# Side-chain swaps at the interface of a minibinder and a CopG family protein

The target was a ribbon-helix-helix protein of the CopG family from Alphaproteobacteria, with the sequence: MARPFLNPDERRSEFLRVRFTAGEMDALREAAIAAGMTLTDYARAALLDKRPRAKPKPDRVTQQMVYELQSIAVNFRQLEAATGEAAYGQWAHYVGGELLDRLLDRPDLTGMMEAHVVPINEVGQAVNDAAHRANMEKYPDDAERDALFAAVKRVTEPLHKAVARKGSGKDHR

The starting design was a helical minibinder of 68 residues: MLSLEEYFEKFLEVAREYVRKYPQIKDPEFLFNQAFNEVMRSVPQEMKADLIELKDEAFEAFLEIRGQ

Co-folded model of the target and the binder:
């Protein structure tokens, strides 16, 4: 496969692979034709020239839930680093990765999230206080650690169960 | 009652203090979140989402403070 050489900094040596639905591809092809461009050149121009200035934002309730869960996860990662307790990291991965990612795909759960934001914030403040004390070398003992895990499990359980259900999946049209 | 801009300025002040007081904290995300969470405790509930919308901007400003 022969291709023109560019200056080293201008060589197109990297590859991006993205899947589209058939309808999305048809729309891209039509837009490229209308612009008088190849599909590849149109796609590159659109990605680089129309670079999002801000990410699409979740609704405000979802944004607050993301903040609360991310705060817990960050504090648990710090507690793992400070204490060497792997259980903190496991909870951080669940709360800030697994649960949060599934909630971001579920705007139908906004009402559920709104009902649980305040209890989660209250538990999150306790987790934050523990992480802050660990910075001052005042580490949680086993009883405090286990109480934090139980509290986080209790307040996240409704969300965990909700994301396990299909979303508005009762609609199979 | 403080405005959203005044809360953001308060965050910058807290962030500078945290960078000075906690040089042993190597994880910039943790340090940022400690400073941001401290300010969020004082933000009225109805304004919390407004400040959260600025969190990415706050983190960028925090990185500039820490890089100084």
């Amino acid at each position: 496969m022969a291709r023109p050489f560019l200056n080293p900094d201008e060589r197109r040596s990297e590859f991006l692979r993205v899947r589209f639905t058939a309808g999305e591809m048809d729309a891209l092809r039509e837009a490229a034709i209308a612009a008088g461009m190849t599909l590849t050149d149109y796609a590159r121009a659109a990605l680089l020239d129309k670079r999002p200035r801000a990410k699409p934002k979740p609704d405000r309730v979802t944004q607050q839930m993301v903040y609360e869960l991310q705060s817990i996860a960050v504090n648990f990662r710090q507690l793992e680093a400070a204490t060497g307790e792997a259980a903190y990291g496991q909870w951080a991965h669940y709360v800030g990765g697994e649960l949060l990612d599934r909630l971001l795909d579920r705007p139908d759960l906004t009402g559920m999230m709104e009902a649980h934001v305040v209890p989660i914030n209250e538990v999150g403040q306790a987790v934050n206080d523990a992480a802050h004390r660990a910075n001052m070398e005042k580490y949680p003992d086993d009883a405090e650690r286990d109480a934090l895990f139980a509290a986080v499990k209790r307040v996240t359980e409704p969300l965990h169960k909700a994301v396990a259900r299909k979303g508005s999946g009762k609609d199979h049209r | 009652m403080l405005s959203l801009e005044e809360y953001f300025e308060k965050f910058l002040e807290v962030a500078r203090e945290y960078v000075r007081k906690y040089p042993q904290i190597k994880d910039p995300e943790f340090l940022f979140n400690q400073a941001f969470n401290e300010v969020m405790r004082s933000v009225p509930q109805e304004m919390k989402a407004d400040l959260i919308e600025l969190k990415d901007e706050a983190f960028e400003a925090f990185l500039e403070i820490r890089g100084q």

The site lay mainly along two helical stretches of the target. One presented Arg60, Gln64, Tyr67, Ser71, Val74, Asn75, Arg77 and Gln78, and the other Gln125, Asn128, Asp129, Ala131, His132 and Asn135. The binder's second helix met both stretches of this largely polar surface, while its third helix covered the end around target Arg60 and Tyr67.

All structures and binding outcomes described here were computed predictions rather than measurements. Each mutant was made from, and compared with, the best design up to that point, termed the working design.

## K10E

The K10E mutant showed essentially unchanged predicted binding. Binder Lys10, in the first helix, had no lasting contact with the target, and neither did the glutamate that replaced it. The charge reversal was probably too remote to matter, although binder Lys48 did settle against target Gln64. The swap was not kept.

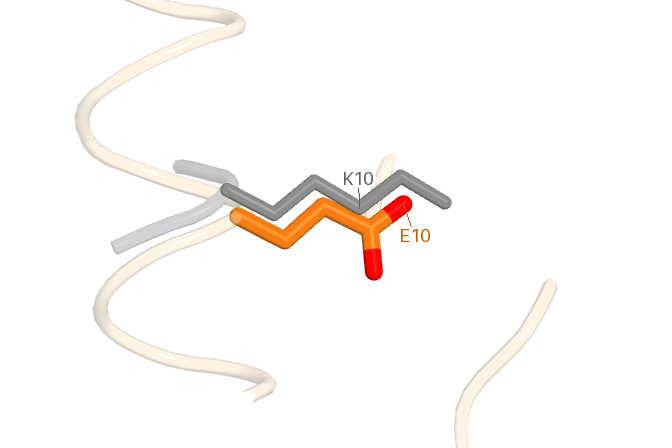
The K10E swap, with the old side chain in gray and the new in orange; target residues, blue in close-ups, are too distant to appear here. Each close-up shows one of several predicted models, with close polar atoms joined by dashes; the discussion ignores those that don't recur across predictions.

## Q34I/A49I

The Q34I/A49I pair was predicted to be strongly destabilizing for binding. Binder Gln34, in the second helix, had hydrogen-bonded to target Asn75, Asn128 and His132, while Ala49, in the third, had rested against target Arg60. The mutant could not be placed reliably on the target. An isoleucine side chain cannot form hydrogen bonds and is much bulkier than that of alanine, so either swap could have been responsible. Both were discarded.

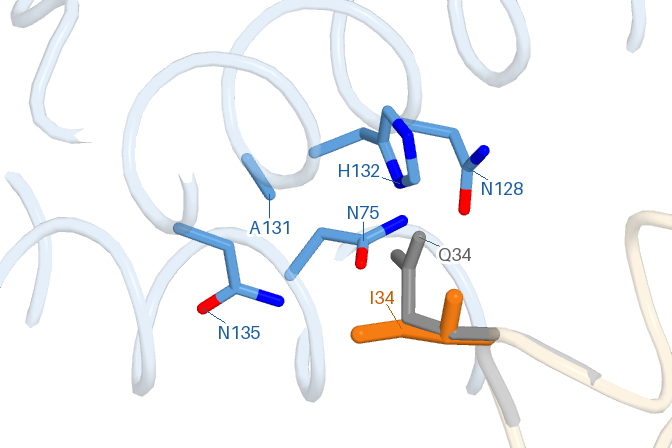
Q34I superimposed on the earlier pose, with target Asn75, Asn128, Ala131, His132 and Asn135.

## D50E

Predicted binding after D50E was on par with that of the working design. Binder Asp50, in the third helix, had formed a salt bridge with target Arg60, whereas the longer glutamate only grazed that residue. This bridge therefore appeared dispensable, perhaps because binder Glu53 also paired with the arginine. Aspartate was retained.

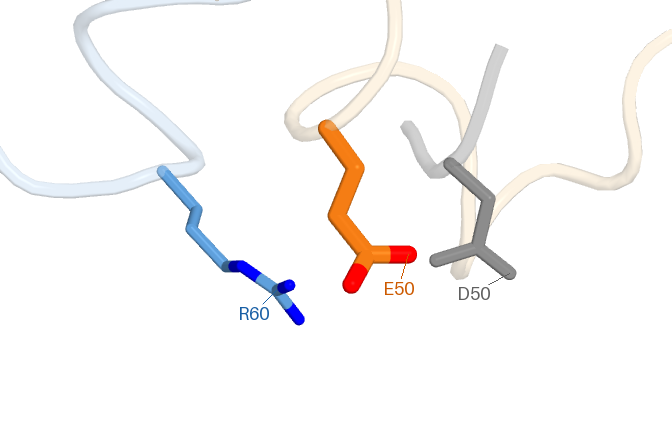
D50E beside target Arg60.

## R41N/I52F

With R41N/I52F, computed binding came out far weaker than for the working design. Binder Arg41, in the second helix, had lain against target Gln125, hydrogen-bonded to its backbone and formed a salt bridge with Asp129. Binder Ile52, in the third helix, had nestled among target Gln63, Gln64 and Tyr67. No dependable arrangement emerged for the mutant, which was set aside. Asparagine lacks the reach and charge of arginine, and phenylalanine may have crowded its neighbors, but these effects could not be separated.

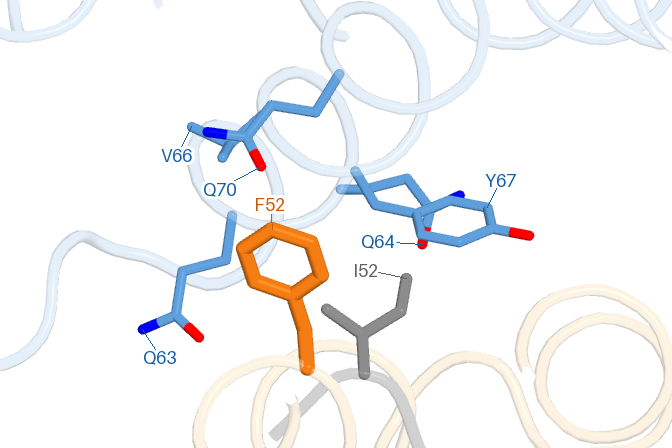
I52F among target Gln63, Gln64, Val66, Tyr67 and Gln70.

## Y22D

Y22D left predicted binding about the same. Binder Tyr22, in the loop after the first helix, had only brushed target His132, and aspartate made no persistent contact. Binder Ile25 also lost its packing against target Asn135. This edge of the interface seemed to contribute little in the starting pose, and the tyrosine stayed.

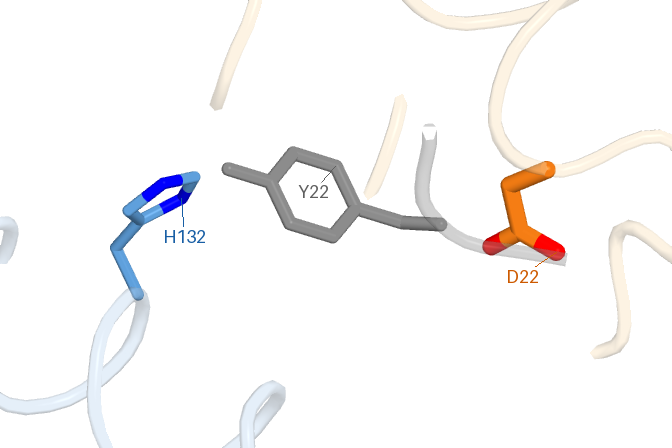
Y22D near target His132.

## I52M

The I52M mutant was expected to bind far less tightly than the working design. Replacing the binder side chain that had fitted against target Gln63, Gln64 and Tyr67 was enough to leave the complex without a trustworthy model. Methionine is hydrophobic and similar in size, but unbranched and more flexible, which suggested that the compact, branched shape of isoleucine mattered here. The swap was rejected.

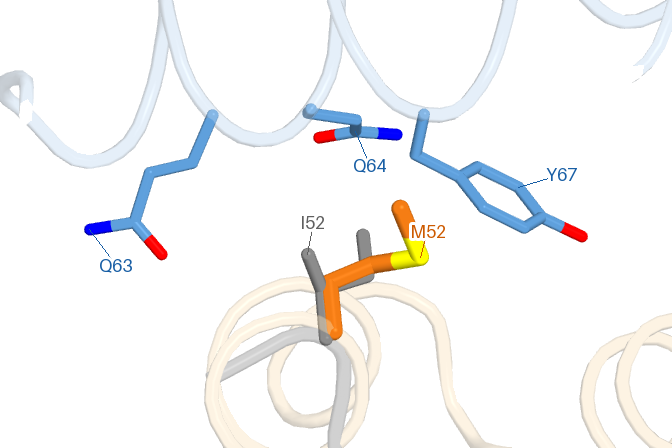
I52M superimposed on the earlier pose, with target Gln63, Gln64 and Tyr67.

## Q34N/I52L

The Q34N/I52L mutant showed greatly reduced predicted binding and was not pursued. Its position on the target was uncertain, so no new contacts could be assigned. Asparagine preserved the amide of binder Gln34 on a shorter stem, possibly too short for target Asn75, Asn128 and His132. Leucine moved the branch point of binder Ile52, possibly disturbing the fit against target Tyr67. Either conservative swap might have caused the loss.

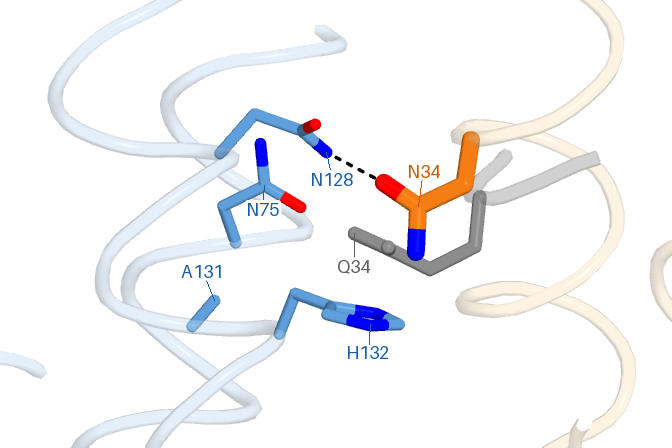
Q34N with target Asn75, Asn128, Ala131 and His132.

## K48I/E53D

The computed verdict on K48I/E53D was a large destabilization of binding. In the binder's third helix, Lys48 had made only glancing contact with target Gln64, while Glu53 had formed a salt bridge with target Arg60. The mutant yielded no reliable complex and was dropped. Shortening the acid offered a plausible explanation, although this mutant could not exclude a cost from the isoleucine.

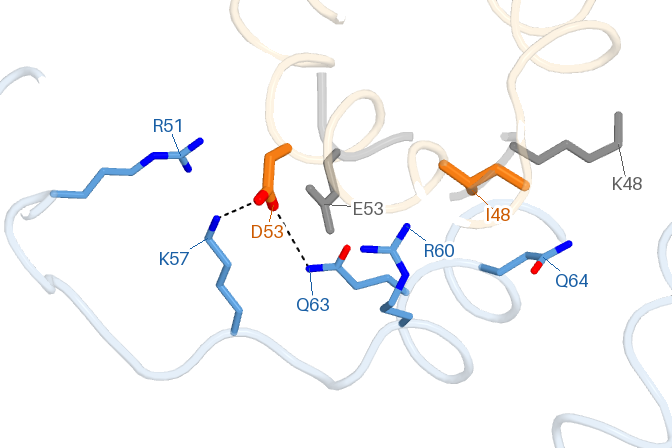
E53D and K48I with target Arg51, Lys57, Arg60, Gln63 and Gln64.

## F30R/Q34F

Modelled binding after F30R/Q34F was worse than that of the working design. Binder Phe30, in the second helix, had touched target Val74, Gln78, Ala131 and Asn135, of which arginine retained only Gln78. The new binder Phe34 lay against target Asn128, Ala131, His132 and Asn135, and the binder shifted on the site. The added aromatic packing apparently failed to offset the loss of the glutamine's hydrogen bonds, the original ring, or both. Neither swap was kept.

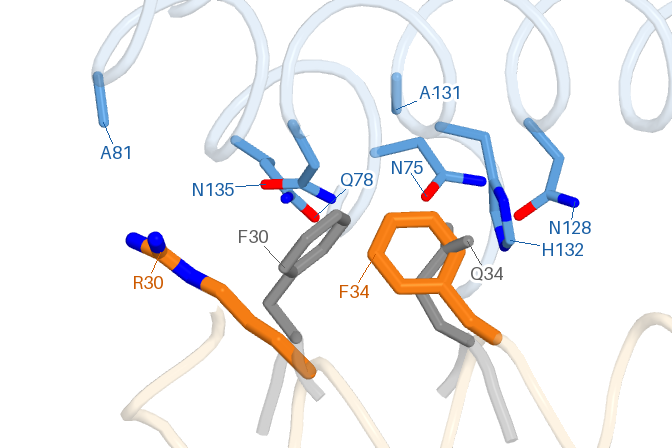
Q34F and F30R with target Asn75, Gln78, Ala81, Asn128, Ala131, His132 and Asn135.

## F36H/M47E

With F36H/M47E, predicted binding came out stronger than for the working design. Binder Phe36, in the second helix, had leaned on target Tyr67, and histidine preserved that packing while adding a hydrogen bond to it. Binder position 47, in the third helix, made no sustained contact as either methionine or glutamate.

Elsewhere, binder Asn33 gained a hydrogen bond to target Asn75, and binder Gln34 and Gln45 packed against target His132 and Val118, respectively. Binder Asn37 lost its hydrogen bond to target Asn128. A polar ring suited to tyrosine was the most direct explanation for the gain, but F36H was not tested alone. Both swaps entered the working design.

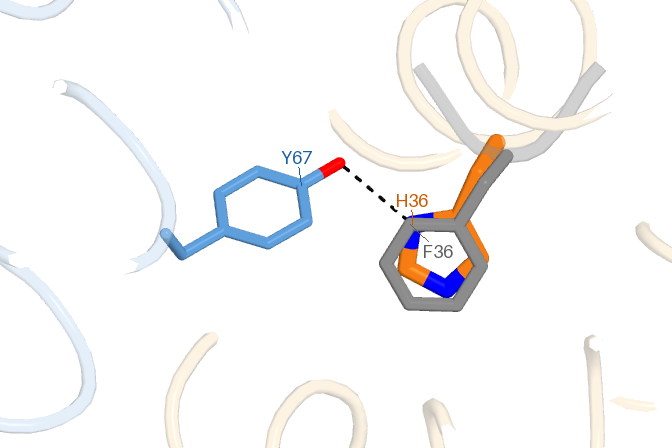
F36H beside target Tyr67.

## K48R

K48R weakened predicted binding. Binder Lys48 had skimmed target Gln64 and Asn121, whereas arginine kept only a marginal contact with Asn121, and binder Gln45 came away from target Val118. Since the charge was conserved, the broader guanidinium group may have unsettled nearby packing, although such light contacts explained the result poorly. Lysine was retained.

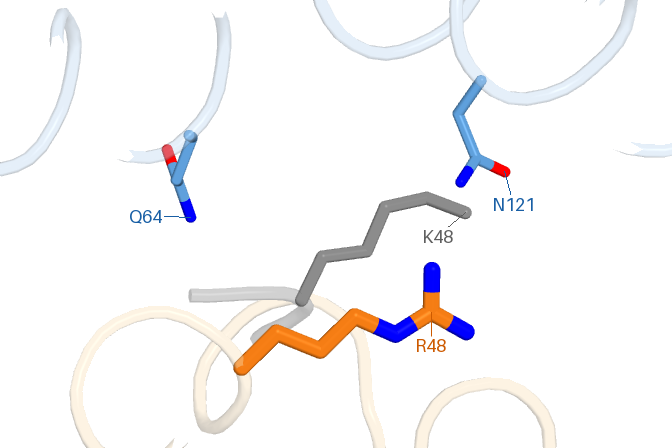
K48R with target Gln64 and Asn121.

## N37Q

The N37Q mutant was expected to bind far more tightly than the working design. Binder Asn37, in the second helix, had hydrogen-bonded to target Tyr67 and Ser71 and rested against Asn128. Glutamine instead hydrogen-bonded to target Asn75 and Asn128 while packing against Ser71 and Asn128. The extra methylene apparently allowed its amide to link the two helical stretches of the site.

The surrounding contacts also changed. Binder Tyr18 met target His132, and binder Tyr22 hydrogen-bonded to that histidine and lay against target Asn135. Binder Phe30 withdrew from target Val74, Ala131 and Asn135. Some of the gain may thus have come from this wider rearrangement. N37Q was carried forward alongside F36H/M47E.

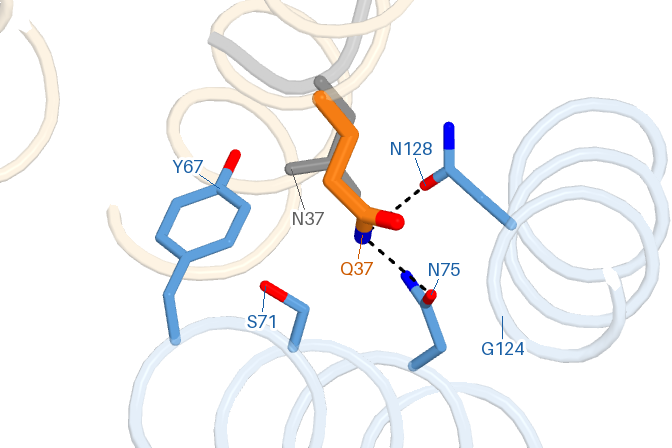
N37Q among target Tyr67, Ser71, Asn75, Gly124 and Asn128.

## L31H/I52L

The L31H/I52L mutant showed sharply reduced predicted binding. Binder Leu31, in the second helix, had scarcely reached target Asn135, and histidine had no regular partner. At binder position 52, leucine kept contact with target Tyr67 but exchanged Gln64 for Gln63. Binder Asn33 lost its hydrogen bonds and packing with target Ser71, although binder Phe30 and Gln34 gained contacts. The result was consistent with a need for isoleucine at position 52, without ruling out harm from L31H. Both swaps were discarded.

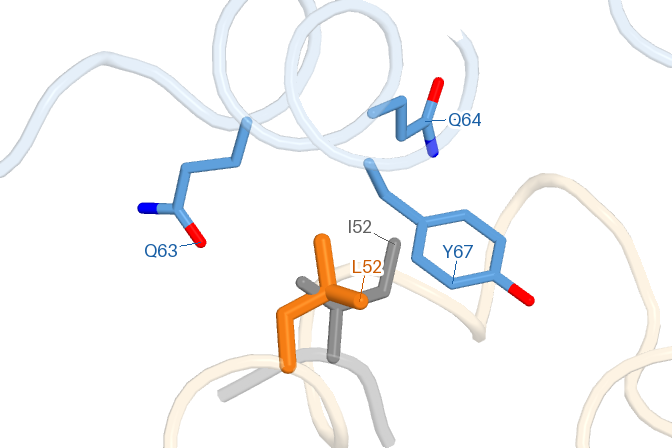
I52L with target Gln63, Gln64 and Tyr67.

## Q37N/D50E

Q37N/D50E was computed to be severely destabilizing for binding. Restoring binder Asn37 gave hydrogen bonds to target Tyr67, Ser71 and Asn128 but removed this position's link to Asn75, and binder Asn33 turned from target Ser71 to Asn75. Binder Glu50 again failed to preserve the salt bridge with target Arg60. Because D50E alone had been neutral in the starting design, the reversal of N37Q was the likelier cause. The working design was unchanged.

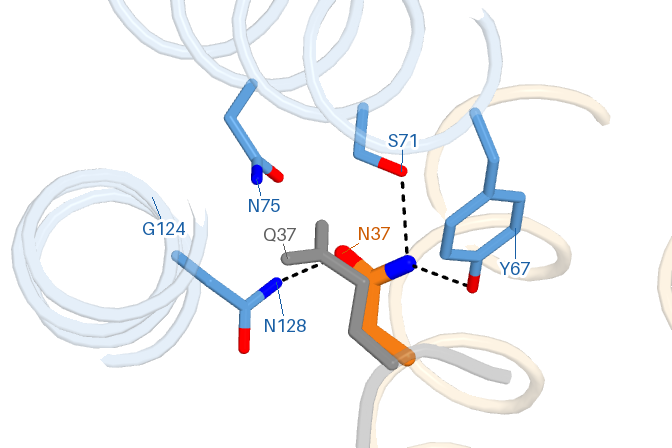
Q37N among target Tyr67, Ser71, Asn75, Gly124 and Asn128.

## E53D

Predicted binding after E53D was far worse than that of the working design. Binder Glu53 had packed against target Lys57 and formed salt bridges with both Lys57 and Arg60, whereas aspartate kept only the bridge to Lys57. Binder Asn33 also lost its hydrogen bonds to target Ser71, and binder Glu29 its packing against target Val74. Negative charge alone thus seemed insufficient without the reach of glutamate, which could also account for the earlier K48I/E53D result. The swap was rejected.

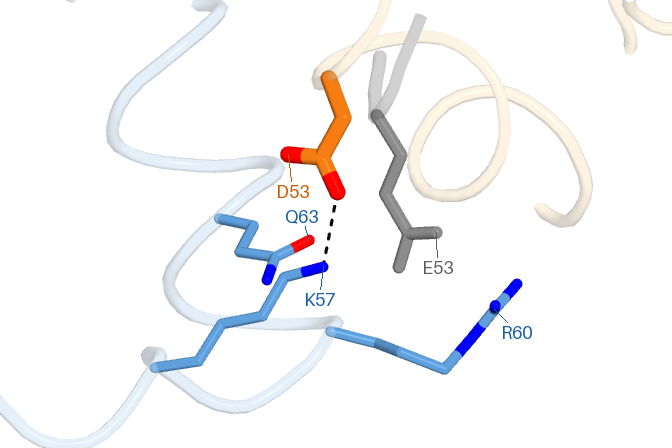
E53D with target Lys57, Arg60 and Gln63.

## Q37D

With Q37D, modelled binding came out far weaker than for the working design. Binder Gln37 had linked target Asn75 and Asn128, but the aspartate mutant had no well-defined placement. Aspartate is shorter, carries a charge and normally cannot donate a side-chain hydrogen bond, all of which probably suited this amide-lined position badly. Glutamine was retained.

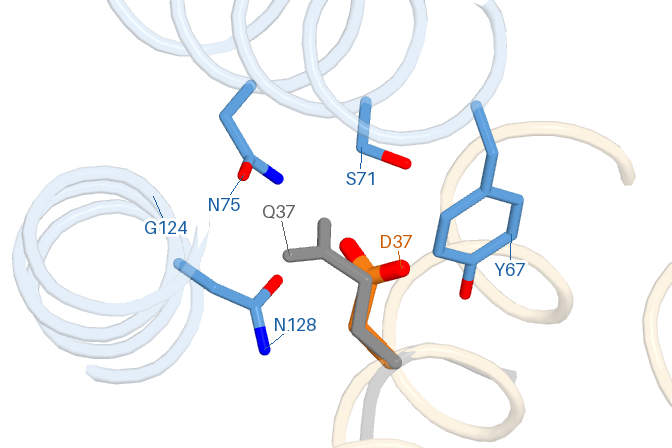
Q37D superimposed on the earlier pose, with target Tyr67, Ser71, Asn75, Gly124 and Asn128.

## Q34E

Q34E greatly weakened predicted binding. Binder Gln34 had hydrogen-bonded to target Gln78, Asn135 and the backbone of Ala131 while resting on His132. Glutamate remained well connected, bonding to target Gln78, Asn128, His132 and Asn135, so its own contacts did not explain the loss. However, binder Asn33 loosened its hold on target Ser71, and binder Gln37 lost its hydrogen bond to target Asn128. This disruption, or the cost of partly burying a charge, may have outweighed the new bonds. The swap was not kept.

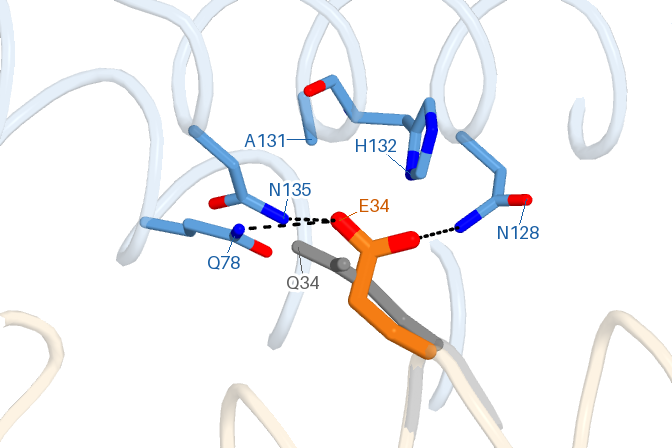
Q34E, with the earlier binder superimposed on the new pose, beside target Gln78, Asn128, Ala131, His132 and Asn135.

## The final design, F36H/N37Q/M47E

The best design overall carried F36H/N37Q/M47E and was predicted to bind far better than the starting design, with a confidently modelled interface.

Its sequence was: MLSLEEYFEKFLEVAREYVRKYPQIKDPEFLFNQAHQEVMRSVPQEEKADLIELKDEAFEAFLEIRGQ

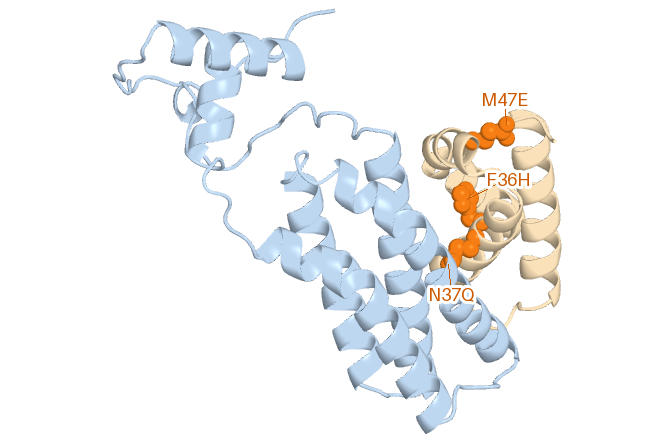
The final complex, with the target in pale blue, the binder in pale orange and the side chains that differ from the start as orange spheres.

## What the predictions favored

At the polar center of the site, the predictions favored long, neutral amides on the binder's second helix. Gln37 spanned target Asn75 and Asn128, and both shorter residues tried there fared much worse. Gln34 engaged target Gln78, Ala131, His132 and Asn135, and every mutant that replaced it lost predicted binding, although only glutamate was tested alone. Bonding between binder Asn33 and target Ser71 diminished in several poorer mutants, making it worth preserving on indirect evidence.

Around target Tyr67, the predictions favored a branched isoleucine at binder position 52 and, in combination with Glu47, a hydrogen-bonding histidine at position 36. Target Lys57 and Arg60 were better served by glutamate than aspartate at binder position 53, and lysine was preferred to arginine at position 48. Binder Glu29 and Arg41 supplied complementary charges to target Arg77 and Asp129, respectively, but their individual contributions were not established.

Binder positions 10, 22 and 50 tolerated the swaps tried in the starting design, though Tyr22 later joined the interface more fully. The changes to avoid, according to these predictions, were shortening the side chains at positions 37 and 53, placing an acid at 34 or 37, and altering the shape of Ile52.